Engineer: The target is a DUF6457 domain-containing protein from Streptosporangiaceae, possibly a single domain of it: MNVLEEWTERVCRELGIDPTQVDRTLVLDLTRDVAHGVARPAAPLTAYLLGLAQGAGTAGPDAAGRLSRMAKDWAAETAETVSAETPSAETPTTETPSDT

The starting design is a 77-residue minibinder: SNSGSAAKLAGLYFLLAIKVFLEMNDDDDPDVKRVKKALDDLGIDIDDPESIADAAKNPDKISKLIKVFEDILDEDS

Structure prediction before any mutation:
Amino acid sequence: MNVLEEWTERVCRELGIDPTQVDRTLVLDLTRDVAHGVARPAAPLTAYLLGLAQGAGTAGPDAAGRLSRMAKDWAAETAETVSAETPSAETPTTETPSDT
Amino acid sequence: SNSGSAAKLAGLYFLLAIKVFLEMNDDDDPDVKRVKKALDDLGIDIDDPESIADAAKNPDKISKLIKVFEDILDEDS
Repeated sequence: MNVLEEWTERVCRELGIDPTQVDRTLVLDLTRDVAHGVARPAAPLTAYLLGLAQGAGTAGPDAAGRLSRMAKDWAAETAETVSAETPSAETPTTETPSDT
Repeated sequence: SNSGSAAKLAGLYFLLAIKVFLEMNDDDDPDVKRVKKALDDLGIDIDDPESIADAAKNPDKISKLIKVFEDILDEDS
């Protein structure tokens, strides 16, 4: 049992969360995959979103695994874009207003 | 009814991942120092379970930490 597991169990007890509902291994693996595939500061943000979705009951099965695969796909897409010509996609921005 | 529980789980996962982020990287890393300073400014002891439980229940602290990571991510882009 490592220190992180004991720490997590204590926090769960303080919060009234059943520690068996917290998949620490999946959260750690997700954090690594996002840090490697997207960006290091994105990893805690992604973990936050996972917890929100799981607590709201909207995450569905294997949500951490699906997010990890998305992070790896992101890395592949980023590497492909850097290697290939930049597509000249015009800005499909939040500013796609109806033309004034 | 259960919206409070969703926020607590989100906060727990976030703070757990922050703890891992700090452990995976060197203390000399500017991003690590910035995150440690933010935790200290918010009165969060990442190694104290009671402090973490308090932070996870505090939407203002969580929002401020989220902004710290968003700012780091934006600056690194």

How does it sit?

Analyst: Structures and outcomes here are all computed, not measured. The binder's helix 1 lies across the target's helices, with A10 against target Y48, G51 and L52, and Y13 hydrogen bonding to target Q54. Helix 3 covers target W7, V11 and L15, while helix 4 meets target P41, L45 and Y48. Binder D29 and D31 form salt bridges with target R40.

Engineer: In the first round, does A10I with K19L damage the interface?

Analyst: Yes, predicted binding suffers badly, so neither is kept. In helix 1, L19 meets target W7 as the lysine did, and I10 keeps alanine's neighbours, target Y48, G51 and L52. Nearby, however, binder A6 loses target A56, and binder L9 loses target G51 and Q54. The branched isoleucine may prop the helices apart, though the edits aren't separated.

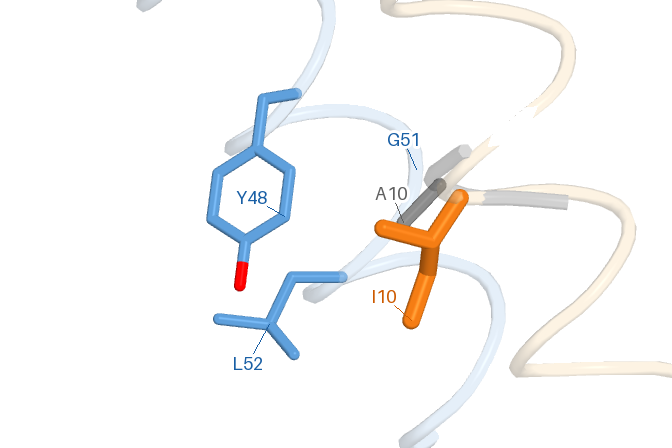
A10I beside target Y48, G51 and L52, with the old side chain gray, the new one orange and target residues blue. Dashes in these pictures mark polar contacts in a single prediction; the text goes by what most predictions agree on, which may be fewer bonds.

Engineer: Should I expect L9Y with I52V to boost binding?

Analyst: Yes, a boost is predicted, and both carry forward. In helix 1, Y9 retains leucine's contacts with target I17, G51, Q54 and G55 and also reaches Q21. In helix 3, the smaller V52 still rests on target W7 and V11. A ring with a polar tip may suit the mixed surface facing position 9, but the gain belongs to the pair.

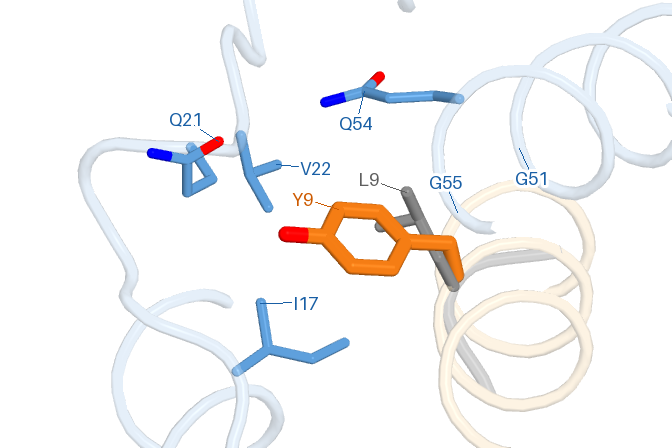
L9Y among target I17, Q21, G51, Q54 and G55.

Engineer: Would a variant with D29K and K57L bind less well than the best design so far?

Analyst: No, it is expected to bind about as well, and it isn't adopted. Binder loop residue 29 trades its salt bridge to target R40 for a like charge close by, while L57 in helix 3 touches target L15 as the lysine did. That bridge seems dispensable, perhaps because binder D31 supplies another.

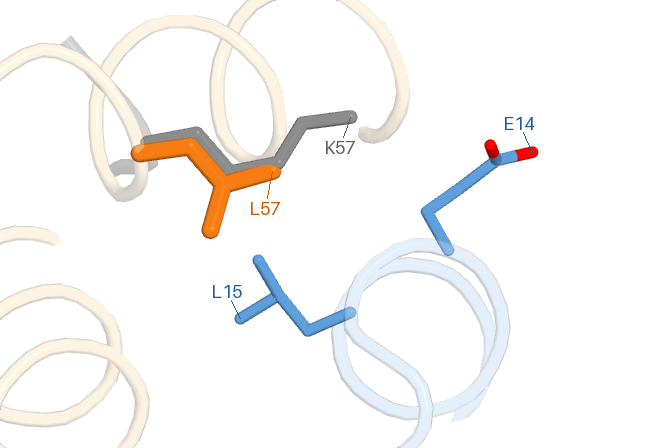
K57L next to target E14 and L15.

Engineer: So if I introduce S5P, P49L and I72V, does binding go down?

Analyst: Yes, modelled binding drops, and the edits are discarded. P5 in helix 1 settles against target G55, which serine only grazed. L49 in helix 3 keeps target W7 and R10, and V72 in helix 4 keeps target P41. These contacts don't explain the decline.

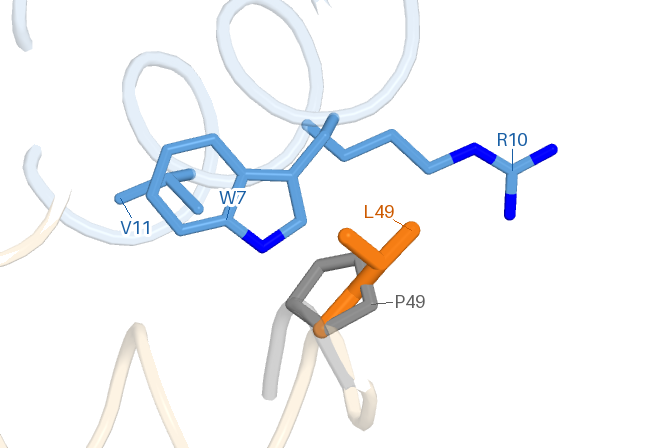
P49L with target W7, R10 and V11.

Engineer: Does Y9M with A10G compromise recognition of the target?

Analyst: No, predicted recognition is about the same, and the best design so far stands. In helix 1, M9 holds target I17, G51 and G55 but gives up Q21 and Q54. G10 only skims target Y48 and L52, where alanine sat snugly. This stretch appears to tolerate smaller side chains.

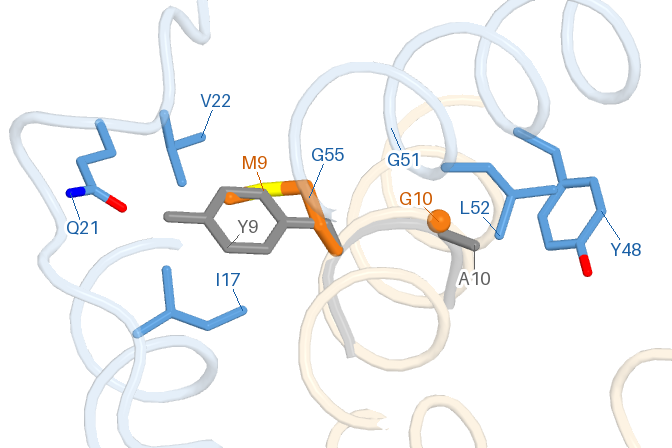
Y9M and A10G facing target I17, Q21, Y48, G51, L52 and G55.

Engineer: Can you tell me whether F14I with D47I damages the interface?

Analyst: Binding is predicted to hold, though neither edit is kept. I14 in helix 1 covers target P44 and Y48 as phenylalanine did, suggesting that a hydrophobic side chain suffices without a ring. Binder loop position 47 hardly reaches target W7 either way.

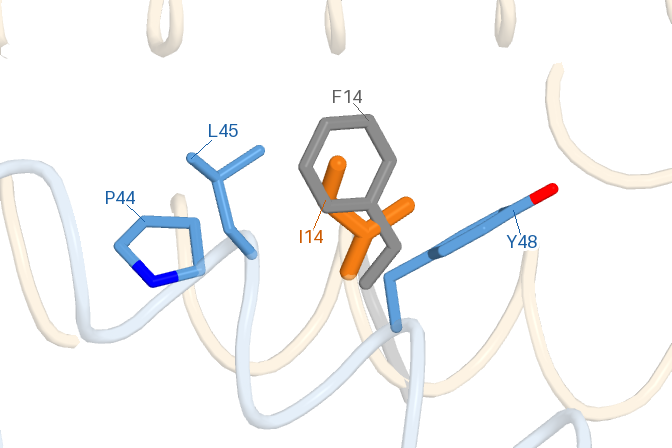
F14I against target P44, L45 and Y48.

Engineer: Should I expect a boost from A17L with K19E?

Analyst: No, expect a decline, so both are left behind. In helix 1, L17 adds target T31 and A47 to alanine's contact with P44, while E19 keeps target L4 but loses W7. Binder L12 and L16 also lose target V22 and V27, respectively. Extra bulk may shift the helix, or glutamate may suit the tryptophan ring less than lysine does.

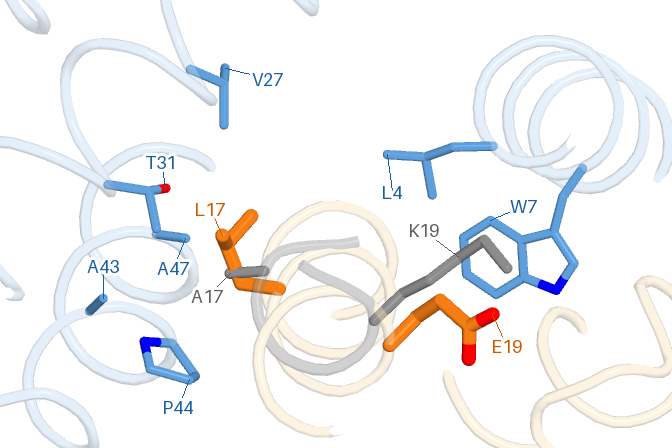
A17L and K19E with target L4, W7, T31, P44 and A47.

Engineer: Would the variant with A6M and A17E bind less well?

Analyst: Yes, less well by prediction, and it is set aside. In helix 1, M6 adds target L52 to G55 and A56. E17 reaches beyond target P44 to V27, T31 and A47, hydrogen bonding to T31. Burying a charge among mostly nonpolar groups may cost more than that bond returns. Both rounds that enlarge binder A17 fare worse, though each includes another edit.

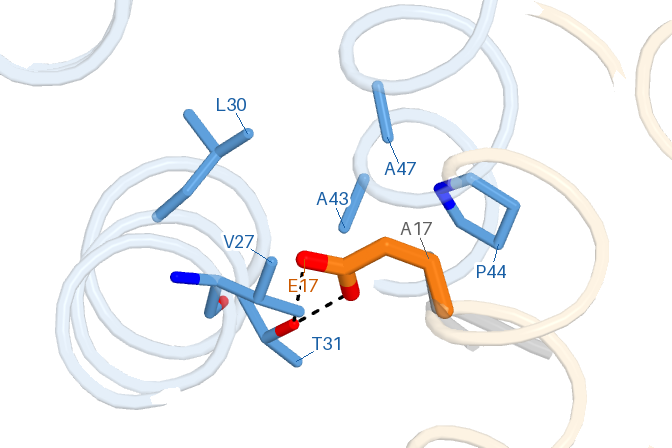
A17E among target V27, T31, P44 and A47.

Engineer: If I introduce Y9M and N25Y, does binding go down?

Analyst: No, computed binding holds steady, and the pair isn't taken up. Binder M9 again lacks tyrosine's contacts with target Q21 and Q54. In the loop after helix 1, Y25 lies against target R40 without asparagine's hydrogen bond. Ring contact with the arginine may make up for that bond.

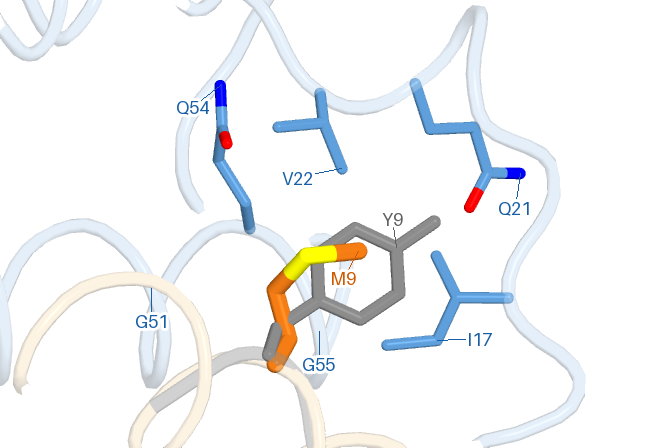
Y9M near target I17, Q21, G51, Q54 and G55.

Engineer: Does Y9H with Y13D compromise recognition?

Analyst: Yes, predicted recognition is compromised, so both helix 1 tyrosines stay. H9 loses target I17 and Q54. Binder Y13 spanned target V22, V27, A47, L50, G51 and Q54, whereas D13 touches only G51 and loses the hydrogen bond to Q54. A short, charged residue in that largely hydrophobic pocket is the likelier cause, though histidine may contribute.

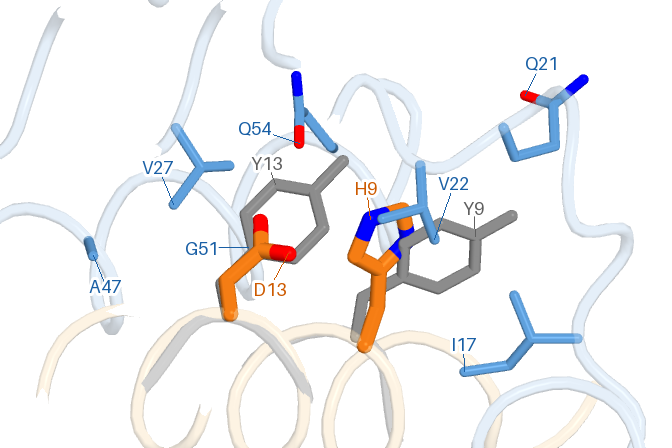
Y13D and Y9H with target I17, Q21, V22, V27, A47, G51 and Q54.

Engineer: Would Y9N with L12F damage the interface?

Analyst: Yes, binding is expected to suffer, and neither carries forward. In helix 1, N9 hydrogen bonds to the backbone of target G51 but loses I17, Q21 and Q54. F12 keeps leucine's contacts with target V11 and V22 and adds T8, C12 and L15. Either lost coverage at 9 or crowding at 12 could be responsible.

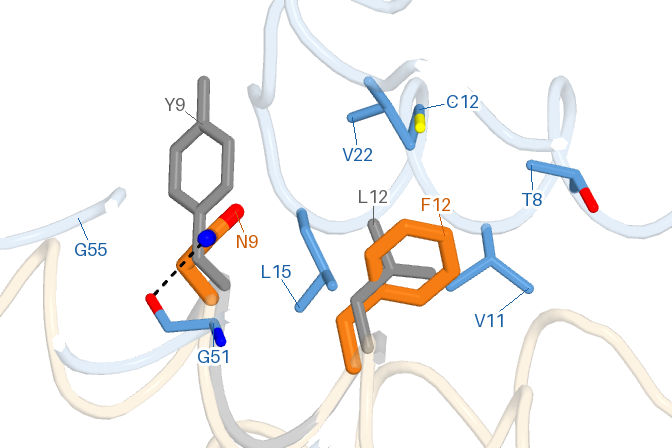
L12F and Y9N beside target T8, V11, C12, L15, V22 and G51.

Engineer: Should I expect S5R with N25Y to boost binding?

Analyst: Yes, the prediction improves, making this the best design so far. R5, early in helix 1, rests against target G55, which serine scarcely reached. Binder Y25 again stays against target R40 without the hydrogen bond. N25Y gave no gain alongside Y9M, which hints at a role for the long arginine, but neither edit appears alone.

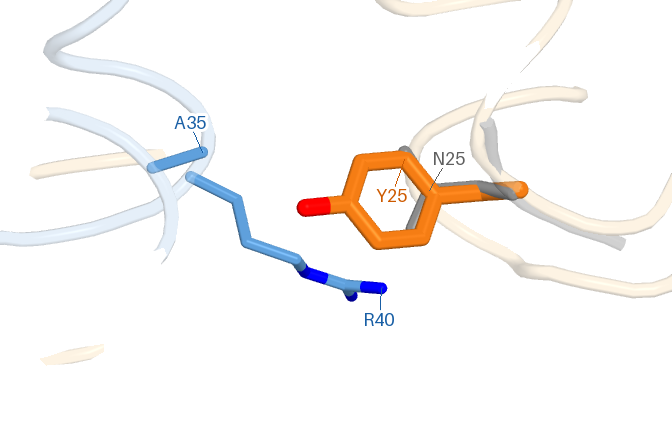
N25Y with target A35 and R40.

Engineer: Would a variant with A10I, Y25A and D47K bind less well than that?

Analyst: Yes, it is predicted to bind far less well, and it is dropped. Binder I10 adds target G51 to Y48 and L52, while binder R5, A6 and Y9 lose target G55, A56 and G51, respectively. In the binder's loops, A25 nearly lets go of target R40, and position 47 remains marginal to target W7. The losses around I10 echo the first round, again suggesting a wedge.

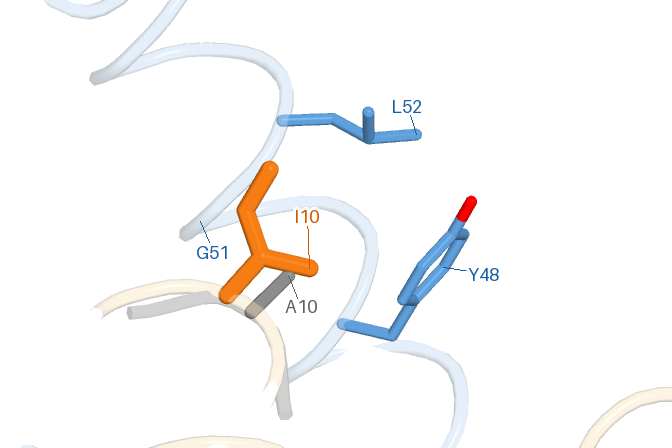
A10I facing target Y48, G51 and L52.

Engineer: So if I introduce L16M and I46L, does binding go down?

Analyst: No, modelled binding stays level, and the design is unchanged. M16 in helix 1 keeps target W7 and V27, exchanging L4 for T8 and R24. Binder loop residue 46 keeps its hydrogen bond to target W7, which uses the binder's backbone and so needn't depend on the side chain.

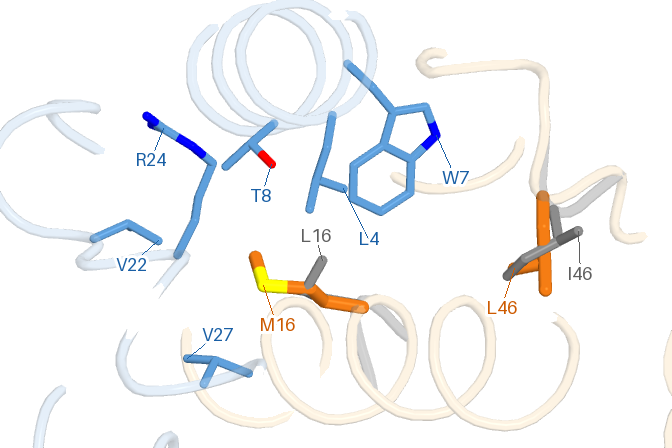
L16M and I46L around target L4, W7, T8, R24 and V27.

Engineer: Do V20K, E70L and I72M compromise recognition?

Analyst: No, predicted recognition improves, and all three are kept. K20 in helix 1 lies on target L28 and T31 as valine did, presumably using its hydrocarbon stem. In helix 4, L70 engages target L45, which glutamate only brushed, and M72 keeps target P41. Pairing leucine with leucine is a plausible source of the gain, but no variant isolates it.

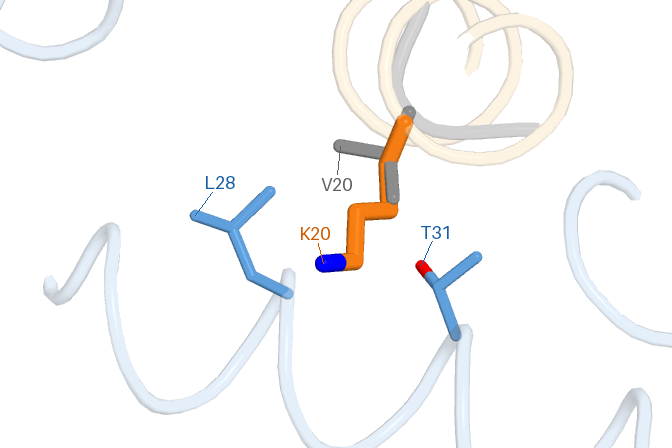
V20K beside target L28 and T31.

Engineer: Can you tell me whether R5G with A10R damages the interface?

Analyst: It does, with a large predicted loss, so neither is kept. In helix 1, G5 gives up arginine's packing and hydrogen bond with the backbone of target G55. Binder R10 keeps target Y48 and L52, adds G51 and hydrogen bonds to Y48, yet binder A6 loses target A56, just as with A10I. Bulk at 10 again looks harmful, though losing R5 may matter too.

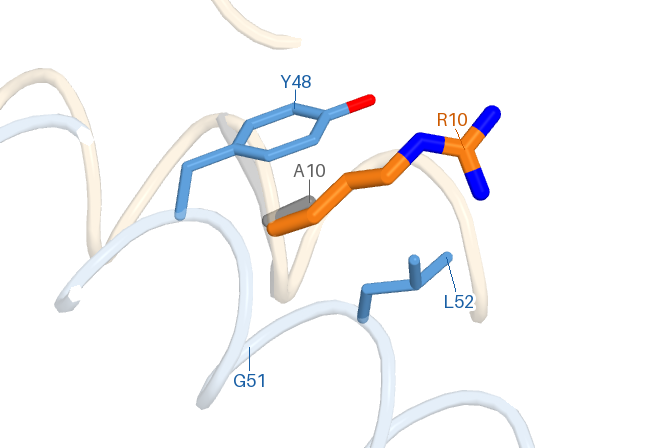
A10R against target Y48, G51 and L52.

Engineer: Should I expect L16M with I46L to boost binding on the present design?

Analyst: No, expect no real change, and they are again left out. Binder M16 keeps target W7, R24 and V27 and swaps L28 for V22, while binder L46 preserves the backbone bond to target W7. Both positions seem to accept similar hydrophobic residues.

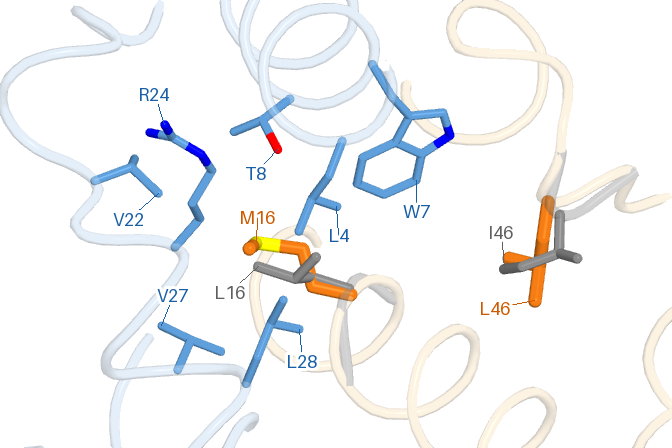
L16M and I46L with target W7, V22, R24, V27 and L28.

Engineer: Would the variant with A7L and K8R bind less well than the best design so far?

Analyst: No, about as well by prediction, so it isn't adopted. In helix 1, L7 just grazes target Y48 and L52, where alanine had no lasting contact. R8 keeps lysine's contact with target I17 and its hydrogen bond to the backbone of target L15, adding some packing there. These peripheral additions apparently count for little.

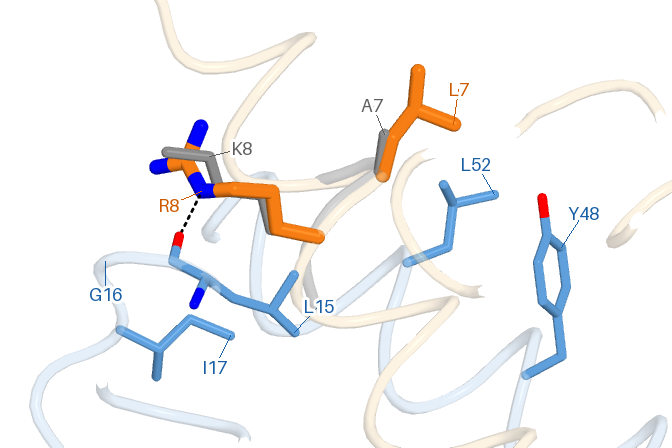
K8R and A7L near target L15, I17, Y48 and L52.

Engineer: Which design is best overall?

Analyst: The one carrying S5R, L9Y, V20K, N25Y, I52V, E70L and I72M. It is predicted to bind far better than the start, with a confidently modelled interface: SNSGRAAKYAGLYFLLAIKKFLEMYDDDDPDVKRVKKALDDLGIDIDDPESVADAAKNPDKISKLIKVFLDMLDEDS

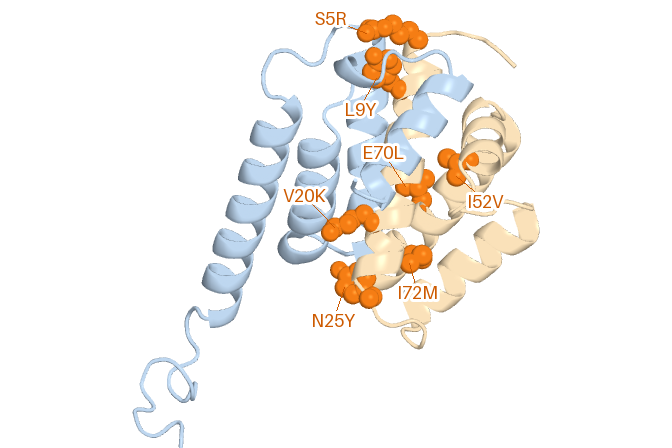
The whole final complex, with the target pale blue, the binder pale orange and side chains that differ from the start as orange spheres.

Engineer: What does this target want from a binder?

Analyst: The predictions favor a closely seated helix 1, with the caution that every edit came in combination. That means a small residue at binder position 10, facing target Y48, G51 and L52, and alanine at 17, facing target T31 and P44. They favor tyrosine at 13 to fill the hydrophobic pocket and bond to target Q54, with tyrosine or methionine at 9, leucine at 12, and hydrophobic side chains at 14 and 16.

Around that core, the favored design places arginine at 5 by target G55, lysine at 20 on target L28 and T31, and tyrosine at 25 on target R40. Nonpolar residues cover target W7 and V11 from position 52, L45 from 70 and P41 from 72. The salt bridge from binder D29 appears optional. The predictions argue most strongly against bulk at 10, and also against enlarging 17 or putting a short, charged residue at 13.